# Side-chain changes in a nanobody against a DUF551 domain-containing protein

The target was a DUF551 domain-containing protein, and the binder a 124-residue nanobody, numbered sequentially along its chain. All structures and outcomes here are a structural model's predictions, plausible but untested by experiment.

Target: MSKWIKCSEMLPGNGCTDKEFLVYETLNNAVQHDYYIVPDDGRKPFWNHYGKYVTHWMPLPEPPQE

Starting design: QVQLQESGGGLVQAGGSLRLSCAASGRTISGYRMGWFRQAPGKEREFVATVFANGAVTVYADFVKGRFTLSRDNAKNMVYLQMNSLKPEDTAVYYCGARHISSLETGEKAYAYWGQGTQVTVSS

Modelled complex:
Amino acid sequence: MSKWIKCSEMLPGNGCTDKEFLVYETLNNAVQHDYYIVPDDGRKPFWNHYGKYVTHWMPLPEPPQE
Amino acid sequence: QVQLQESGGGLVQAGGSLRLSCAASGRTISGYRMGWFRQAPGKEREFVATVFANGAVTVYADFVKGRFTLSRDNAKNMVYLQMNSLKPEDTAVYYCGARHISSLETGEKAYAYWGQGTQVTVSS
């Protein structure tokens, strides 16, 4: 079972850098994939494509195992 | 275990271009986020640009304003910073750094490996 994580409750942690996530965003009201960027200069973290419109996220599922 | 060596610095007139290279050895950079930082005399070292290990995302400091392009070639173990429309305030020593993708640190502290730097001087 997949579980959406509210951005207001928790954001991606350390050790998940350079990874894509599934996101739900309100610009298009759609599920997308996006990167969570933690800049190396101390700026606030942000979602690369959908920015402030991302309200929920979850890890990408593992590829099918066959 | 990663050794980094910058090259391509020099003296250039304002408005000019330079291409910096960072050659990595000891280990492939495919597991590392690679970045460029710079330090001008009397100032703290500051972030310039970073590129994800897979090359998919590049992040620039605000002052870059589209003038610099960061790229990587994992097959050649190289990182490049193309700098266009250079200004006198870009004068600094430029450092290449490597940050392992599993690091729990943030910012400059996350970079475990550094080159010795290359001088860029932009005259007006």

At the start, binder Arg33 in CDR1 formed salt bridges with target Asp18 and Asp40. Binder Thr50, Arg99 and Tyr111 also met Asp40, while CDR2 covered target Tyr35 and Ile37. In the framework, binder Tyr60 and Asp62 held target Arg43. Each round was compared with the parent, the best design up to then.

## CDR2 and its neighbours

Round 1 made F52G/E108K. Binder Phe52 in CDR2 had rested against target Asp18, Tyr35 and Ile37, and Glu108 in CDR3 had grazed Asp40. On a quick pass, the pair was predicted to hurt binding. No reliable pose emerged. Glycine may have left a cavity, but the lysine's part could not be separated.

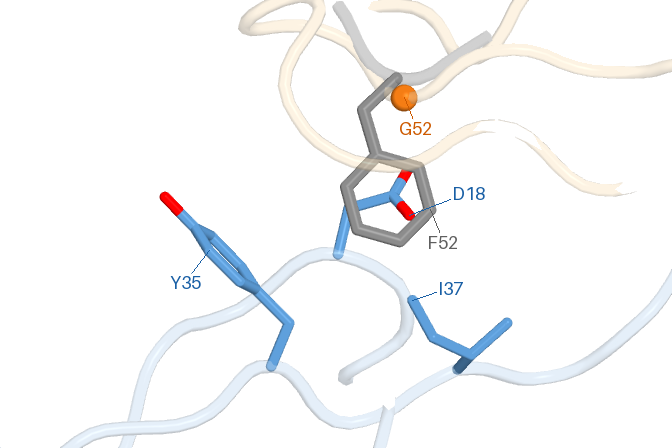
F52G beside target Asp18, Tyr35 and Ile37, with the old side chain gray, the new one orange and target residues blue. Here and below, any dashes link polar atoms that lie close in one sampled model; only those that persist from model to model count as bonds in the text.

Round 2 made F52L alone, replacing the same ring. The modelled interface was more stable, and this became the parent. Leucine kept all three contacts, so a smaller, flexible hydrophobic side chain probably fitted the space more comfortably.

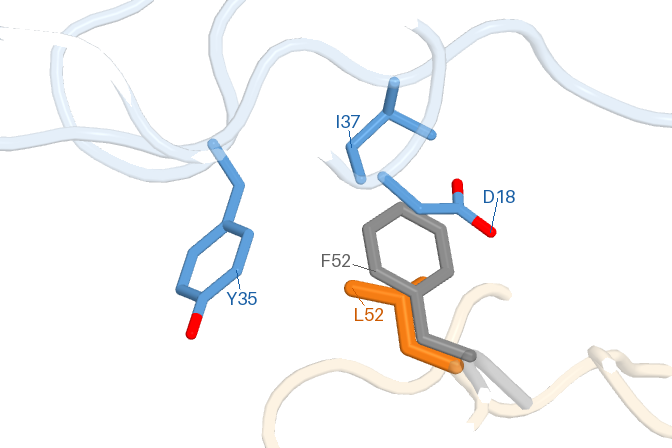
F52L with target Asp18, Tyr35 and Ile37.

Round 3 made T50D in CDR2, where threonine had hydrogen-bonded to target Asp40. Predicted affinity fell relative to the parent. The new carboxylate sat near Asp40, and repulsion likely outweighed a backbone hydrogen bond that binder Gly107 gained to that residue.

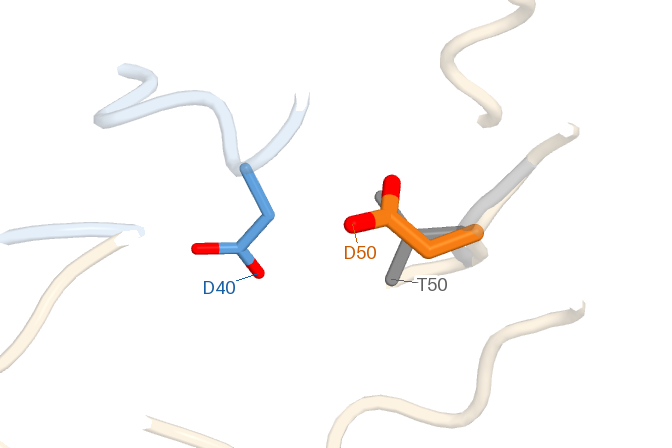
T50D with target Asp40.

Round 4 made L52T/N54R/T106S. Leu52 had contacted target Asp18, Tyr35 and Ile37, Asn54 had hydrogen-bonded to Tyr35, and Thr106 in CDR3 had leaned on Asn14. The computed hold on the target was looser. Thr52 kept only Asp18, Arg54 just brushed Tyr35, and Ser106 hardly reached Asn14. Any of these losses could have contributed.

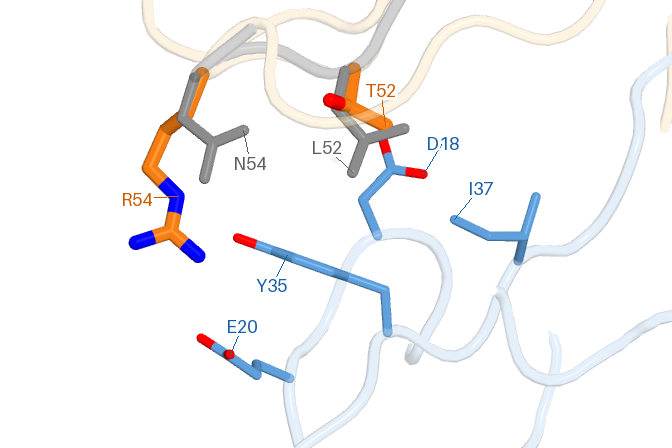
L52T and N54R with target Asp18, Glu20, Tyr35 and Ile37.

Round 5 made V57Y, at a CDR2 valine nestled against target Tyr35, Ile37 and Asn48. The prediction was that this hurt binding badly. The model could not place the binder with confidence, perhaps because the ring was too large for the valine's niche.

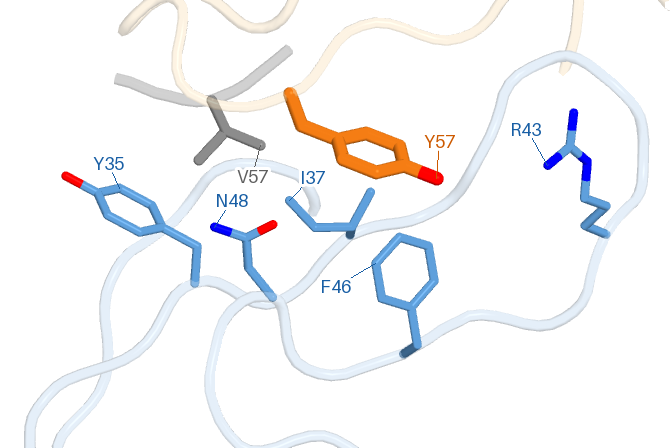
V57Y with target Tyr35, Ile37, Arg43, Phe46 and Asn48.

## Around target Asp18, Tyr35 and Asp40

Round 6 made R33Y. Besides its two salt bridges, binder Arg33 had hydrogen-bonded to target Thr17 and the Val38 backbone. The interface was predicted to be far less stable, and no dependable pose was found. A neutral tyrosine presumably could not replace a positive group shared between two carboxylates.

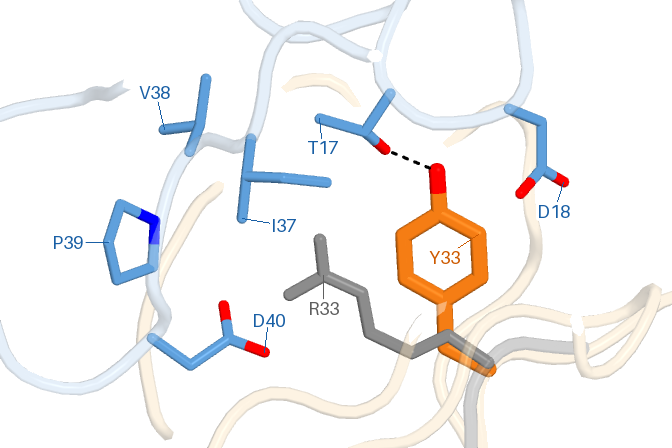
R33Y with target Thr17, Asp18, Ile37, Val38, Pro39 and Asp40.

Round 7 made Y111F in CDR3, where tyrosine had both pressed against and hydrogen-bonded to target Asp40. Computed affinity roughly matched the parent's, and the parent stayed. Phenylalanine kept the packing, while binder Thr50 also traded its Asp40 hydrogen bond for plain contact. Those two bonds apparently added little overall.

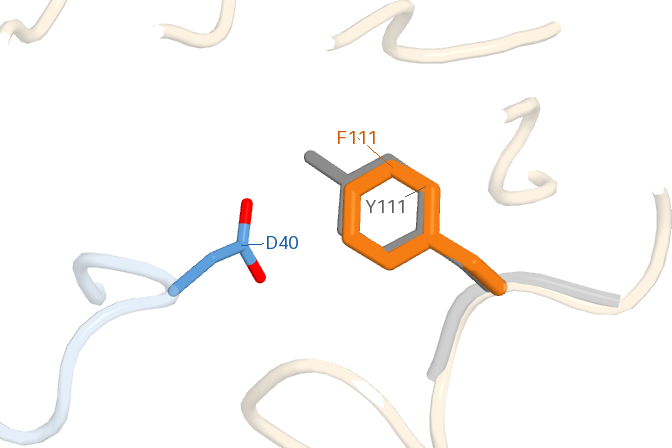
Y111F with target Asp40.

Round 8 made N54D/A56L/I101F. Binder Asn54 and Ala56 had met target Tyr35, by hydrogen bond and packing respectively, and Ile101 in CDR3 now only skimmed Gly15. The modelled hold loosened. Asp54 kept the hydrogen bond, but Leu56 scarcely met Tyr35 and Phe101 had no lasting contact. Poorer packing or extra negative charge near an acidic surface could have been responsible.

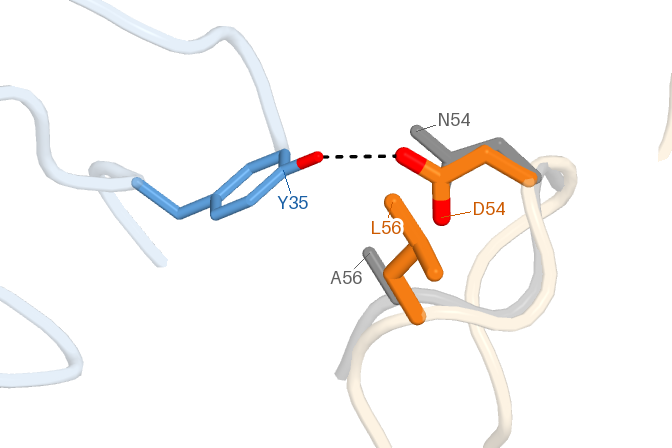
N54D and A56L with target Tyr35.

Round 9 made R33F/L52Y, replacing the arginine between target Asp18 and Asp40 and the leucine against Asp18, Tyr35 and Ile37. In the model, this seemed very damaging to binding. The pose was unresolved. Losing the arginine might have sufficed, as in round 6, so Tyr52 could not be judged separately.

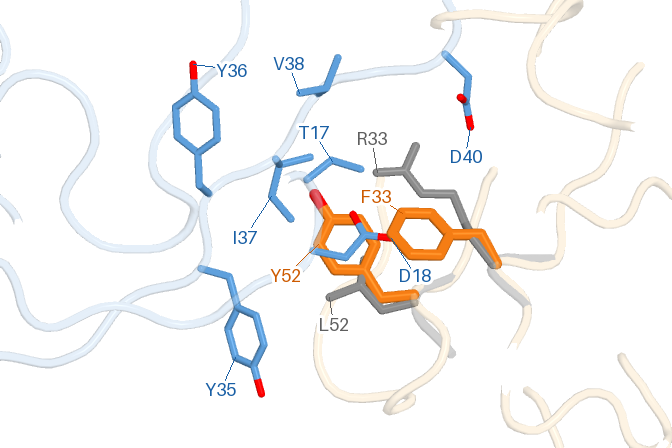
R33F and L52Y laid onto the earlier design's pose, with target Thr17, Asp18, Tyr35, Tyr36, Ile37, Val38 and Asp40.

Round 10 made L52I/I101L. Leu52 still had its three target contacts, and Ile101 its faint one with Gly15. The predicted interface was more stable, and both changes were carried forward. Ile52 kept Asp18 and Tyr35 but lost Ile37, while Leu101 settled against Asp18. The shifted branching may have improved the fit around Asp18, though neither change was tested alone.

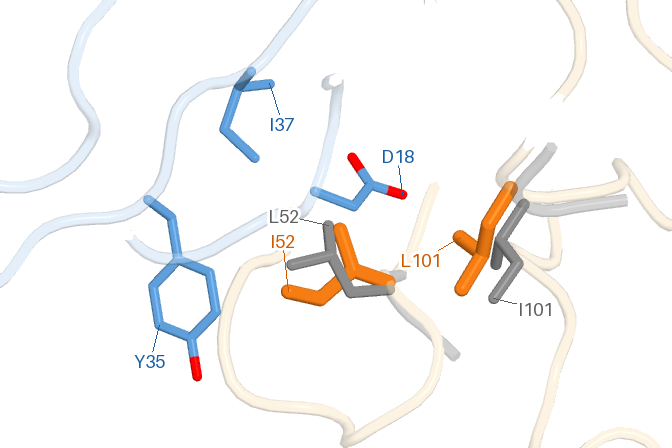
L52I and I101L with target Asp18, Tyr35 and Ile37.

## CDR3 and the target loop from Asn14 to Thr17

Round 11 made L104Y/T106S/K109S. Leu104 had lightly touched target Asn14 and Gly15, Thr106 had lain against Asn14 and Val38, and Lys109 had no regular partner. Expected affinity was about level with the parent, which was retained. Tyr104 rested on Gly15, Ser106 made weaker contacts, and Ser109 remained free. A small gain and loss may have cancelled.

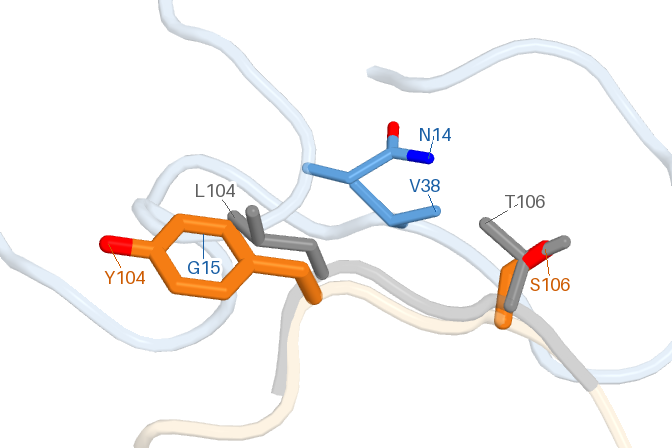
L104Y and T106S with target Asn14, Gly15 and Val38.

Round 12 made R99Y. Binder Arg99, initially salt-bridged to target Asp40, by now only brushed Asn14, Thr17 and Asp40. The computed hold tightened, giving a new parent. Tyr99 lay against Thr17, and binder framework Phe37 gained contact with Asp40. A well-seated ring probably offered more than a charge that had drifted from its partner.

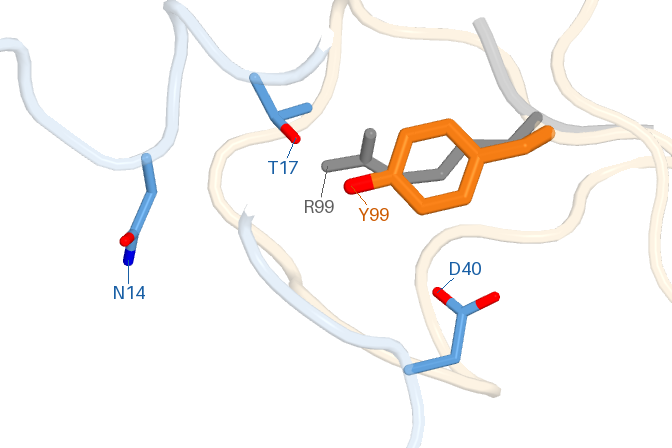
R99Y with target Asn14, Thr17 and Asp40.

## CDR2 between target Tyr35 and Asp40

Round 13 made I52W/V59Y. Ile52 had contacted target Asp18 and Tyr35, and Val59 had skirted Ile37, Arg43 and Phe46. The pair was predicted to harm binding greatly. No trustworthy pose remained, and either large ring could have crowded the interface.

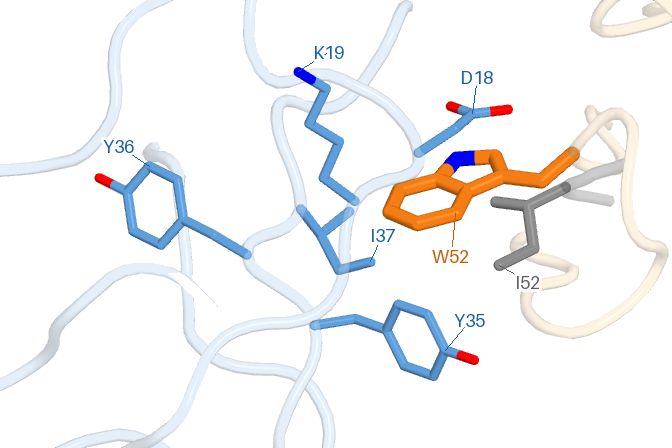
I52W with target Asp18, Lys19, Tyr35, Tyr36 and Ile37.

Round 14 made T50Y/N54L/V57T. Thr50 had sat against target Asp40 with a hydrogen bond, Asn54 had bonded to Tyr35, and Val57 had met Tyr35, Ile37 and Asn48. The modelled interface was much less stable, with no settled pose. Bulk at 50, a lost hydrogen bond at 54 and polarity at 57 were all possible causes.

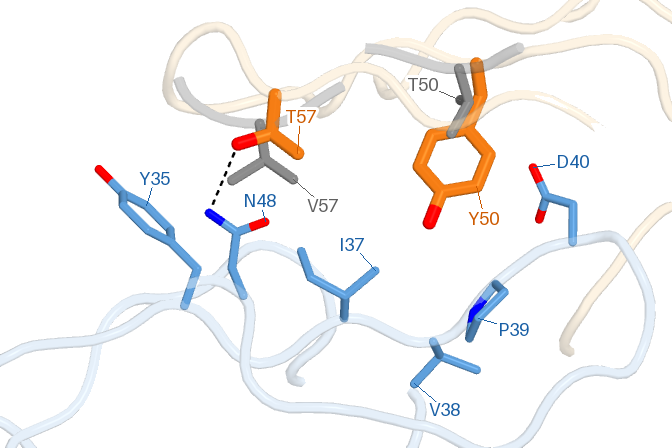
T50Y and V57T with target Tyr35, Ile37, Val38, Pro39, Asp40 and Asn48.

Round 15 made I52F/N54S/S102N. Ile52 had lain against target Asp18 and Tyr35, Asn54 had bonded to Tyr35, and Ser102 in CDR3 had no stable contact. Predicted affinity dropped far below the parent's, and the binder's placement became uncertain. The starting design had accommodated Phe52, so the ring alone was an incomplete explanation. Shortening residue 54 may also have mattered.

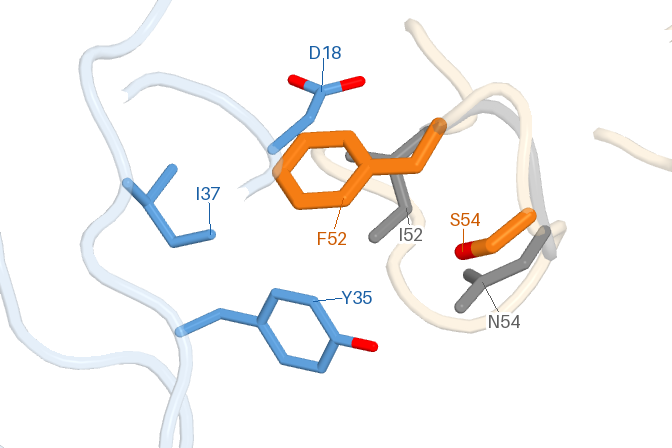
I52F and N54S with target Asp18, Tyr35 and Ile37.

Round 16 made T50L/S102N/E108I. Thr50 had contacted and hydrogen-bonded to target Asp40, Ser102 had been free, and Glu108 had grazed Asp40. The predicted hold was tighter, and all three changes were kept. Leu50 sat against Asp40 without the hydrogen bond, Asn102 stayed free, and Ile108 remained marginal. Better filling at 50 or removal of a negative charge near Asp40 may have helped, but no variant separated them.

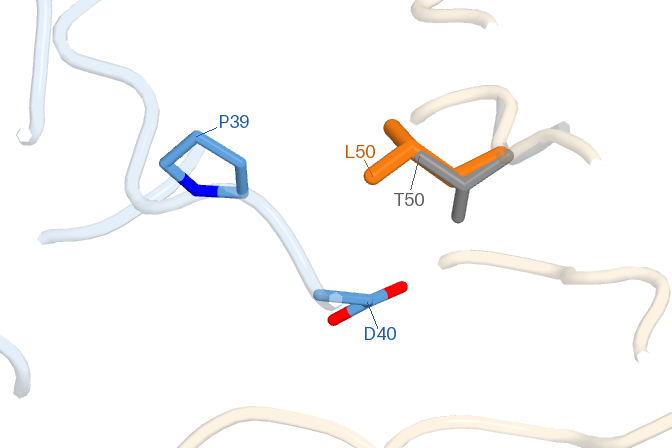
T50L with target Pro39 and Asp40.

## The resulting interface

The best design came from round 16 and carried T50L/F52I/R99Y/I101L/S102N/E108I relative to the start. It was predicted to bind far better than the starting design, with a confidently modelled interface.

Final design: QVQLQESGGGLVQAGGSLRLSCAASGRTISGYRMGWFRQAPGKEREFVALVIANGAVTVYADFVKGRFTLSRDNAKNMVYLQMNSLKPEDTAVYYCGAYHLNSLETGIKAYAYWGQGTQVTVSS

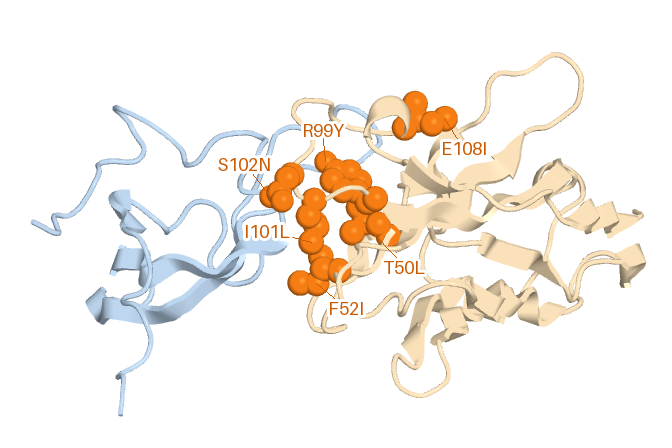
The whole final complex, with the target pale blue, the binder pale orange and side chains that differ from the start as orange spheres.

The predictions favored keeping binder Arg33 between target Asp18 and Asp40. Around that charge pairing they favored neutral packing: Leu50, Phe37, Phe47 and a ring at 111 against Asp40, Leu101 against Asp18, and Tyr99 against Thr17.

Near target Tyr35, they favored leucine or isoleucine at binder position 52 and compact side chains nearby. Asn54, Ala56 and Val57 stayed, although the first two were only changed in combinations. Binder Tyr60 and Asp62 still held target Arg43 but were never varied.

The predictions argued against an aromatic replacement for Arg33, a negative charge at 50 beside Asp40, and tyrosine at 57. Variants that introduced rings at 50, 52 or 59, or shrank 52 to glycine or threonine, also fared worse in the model, though always alongside other changes.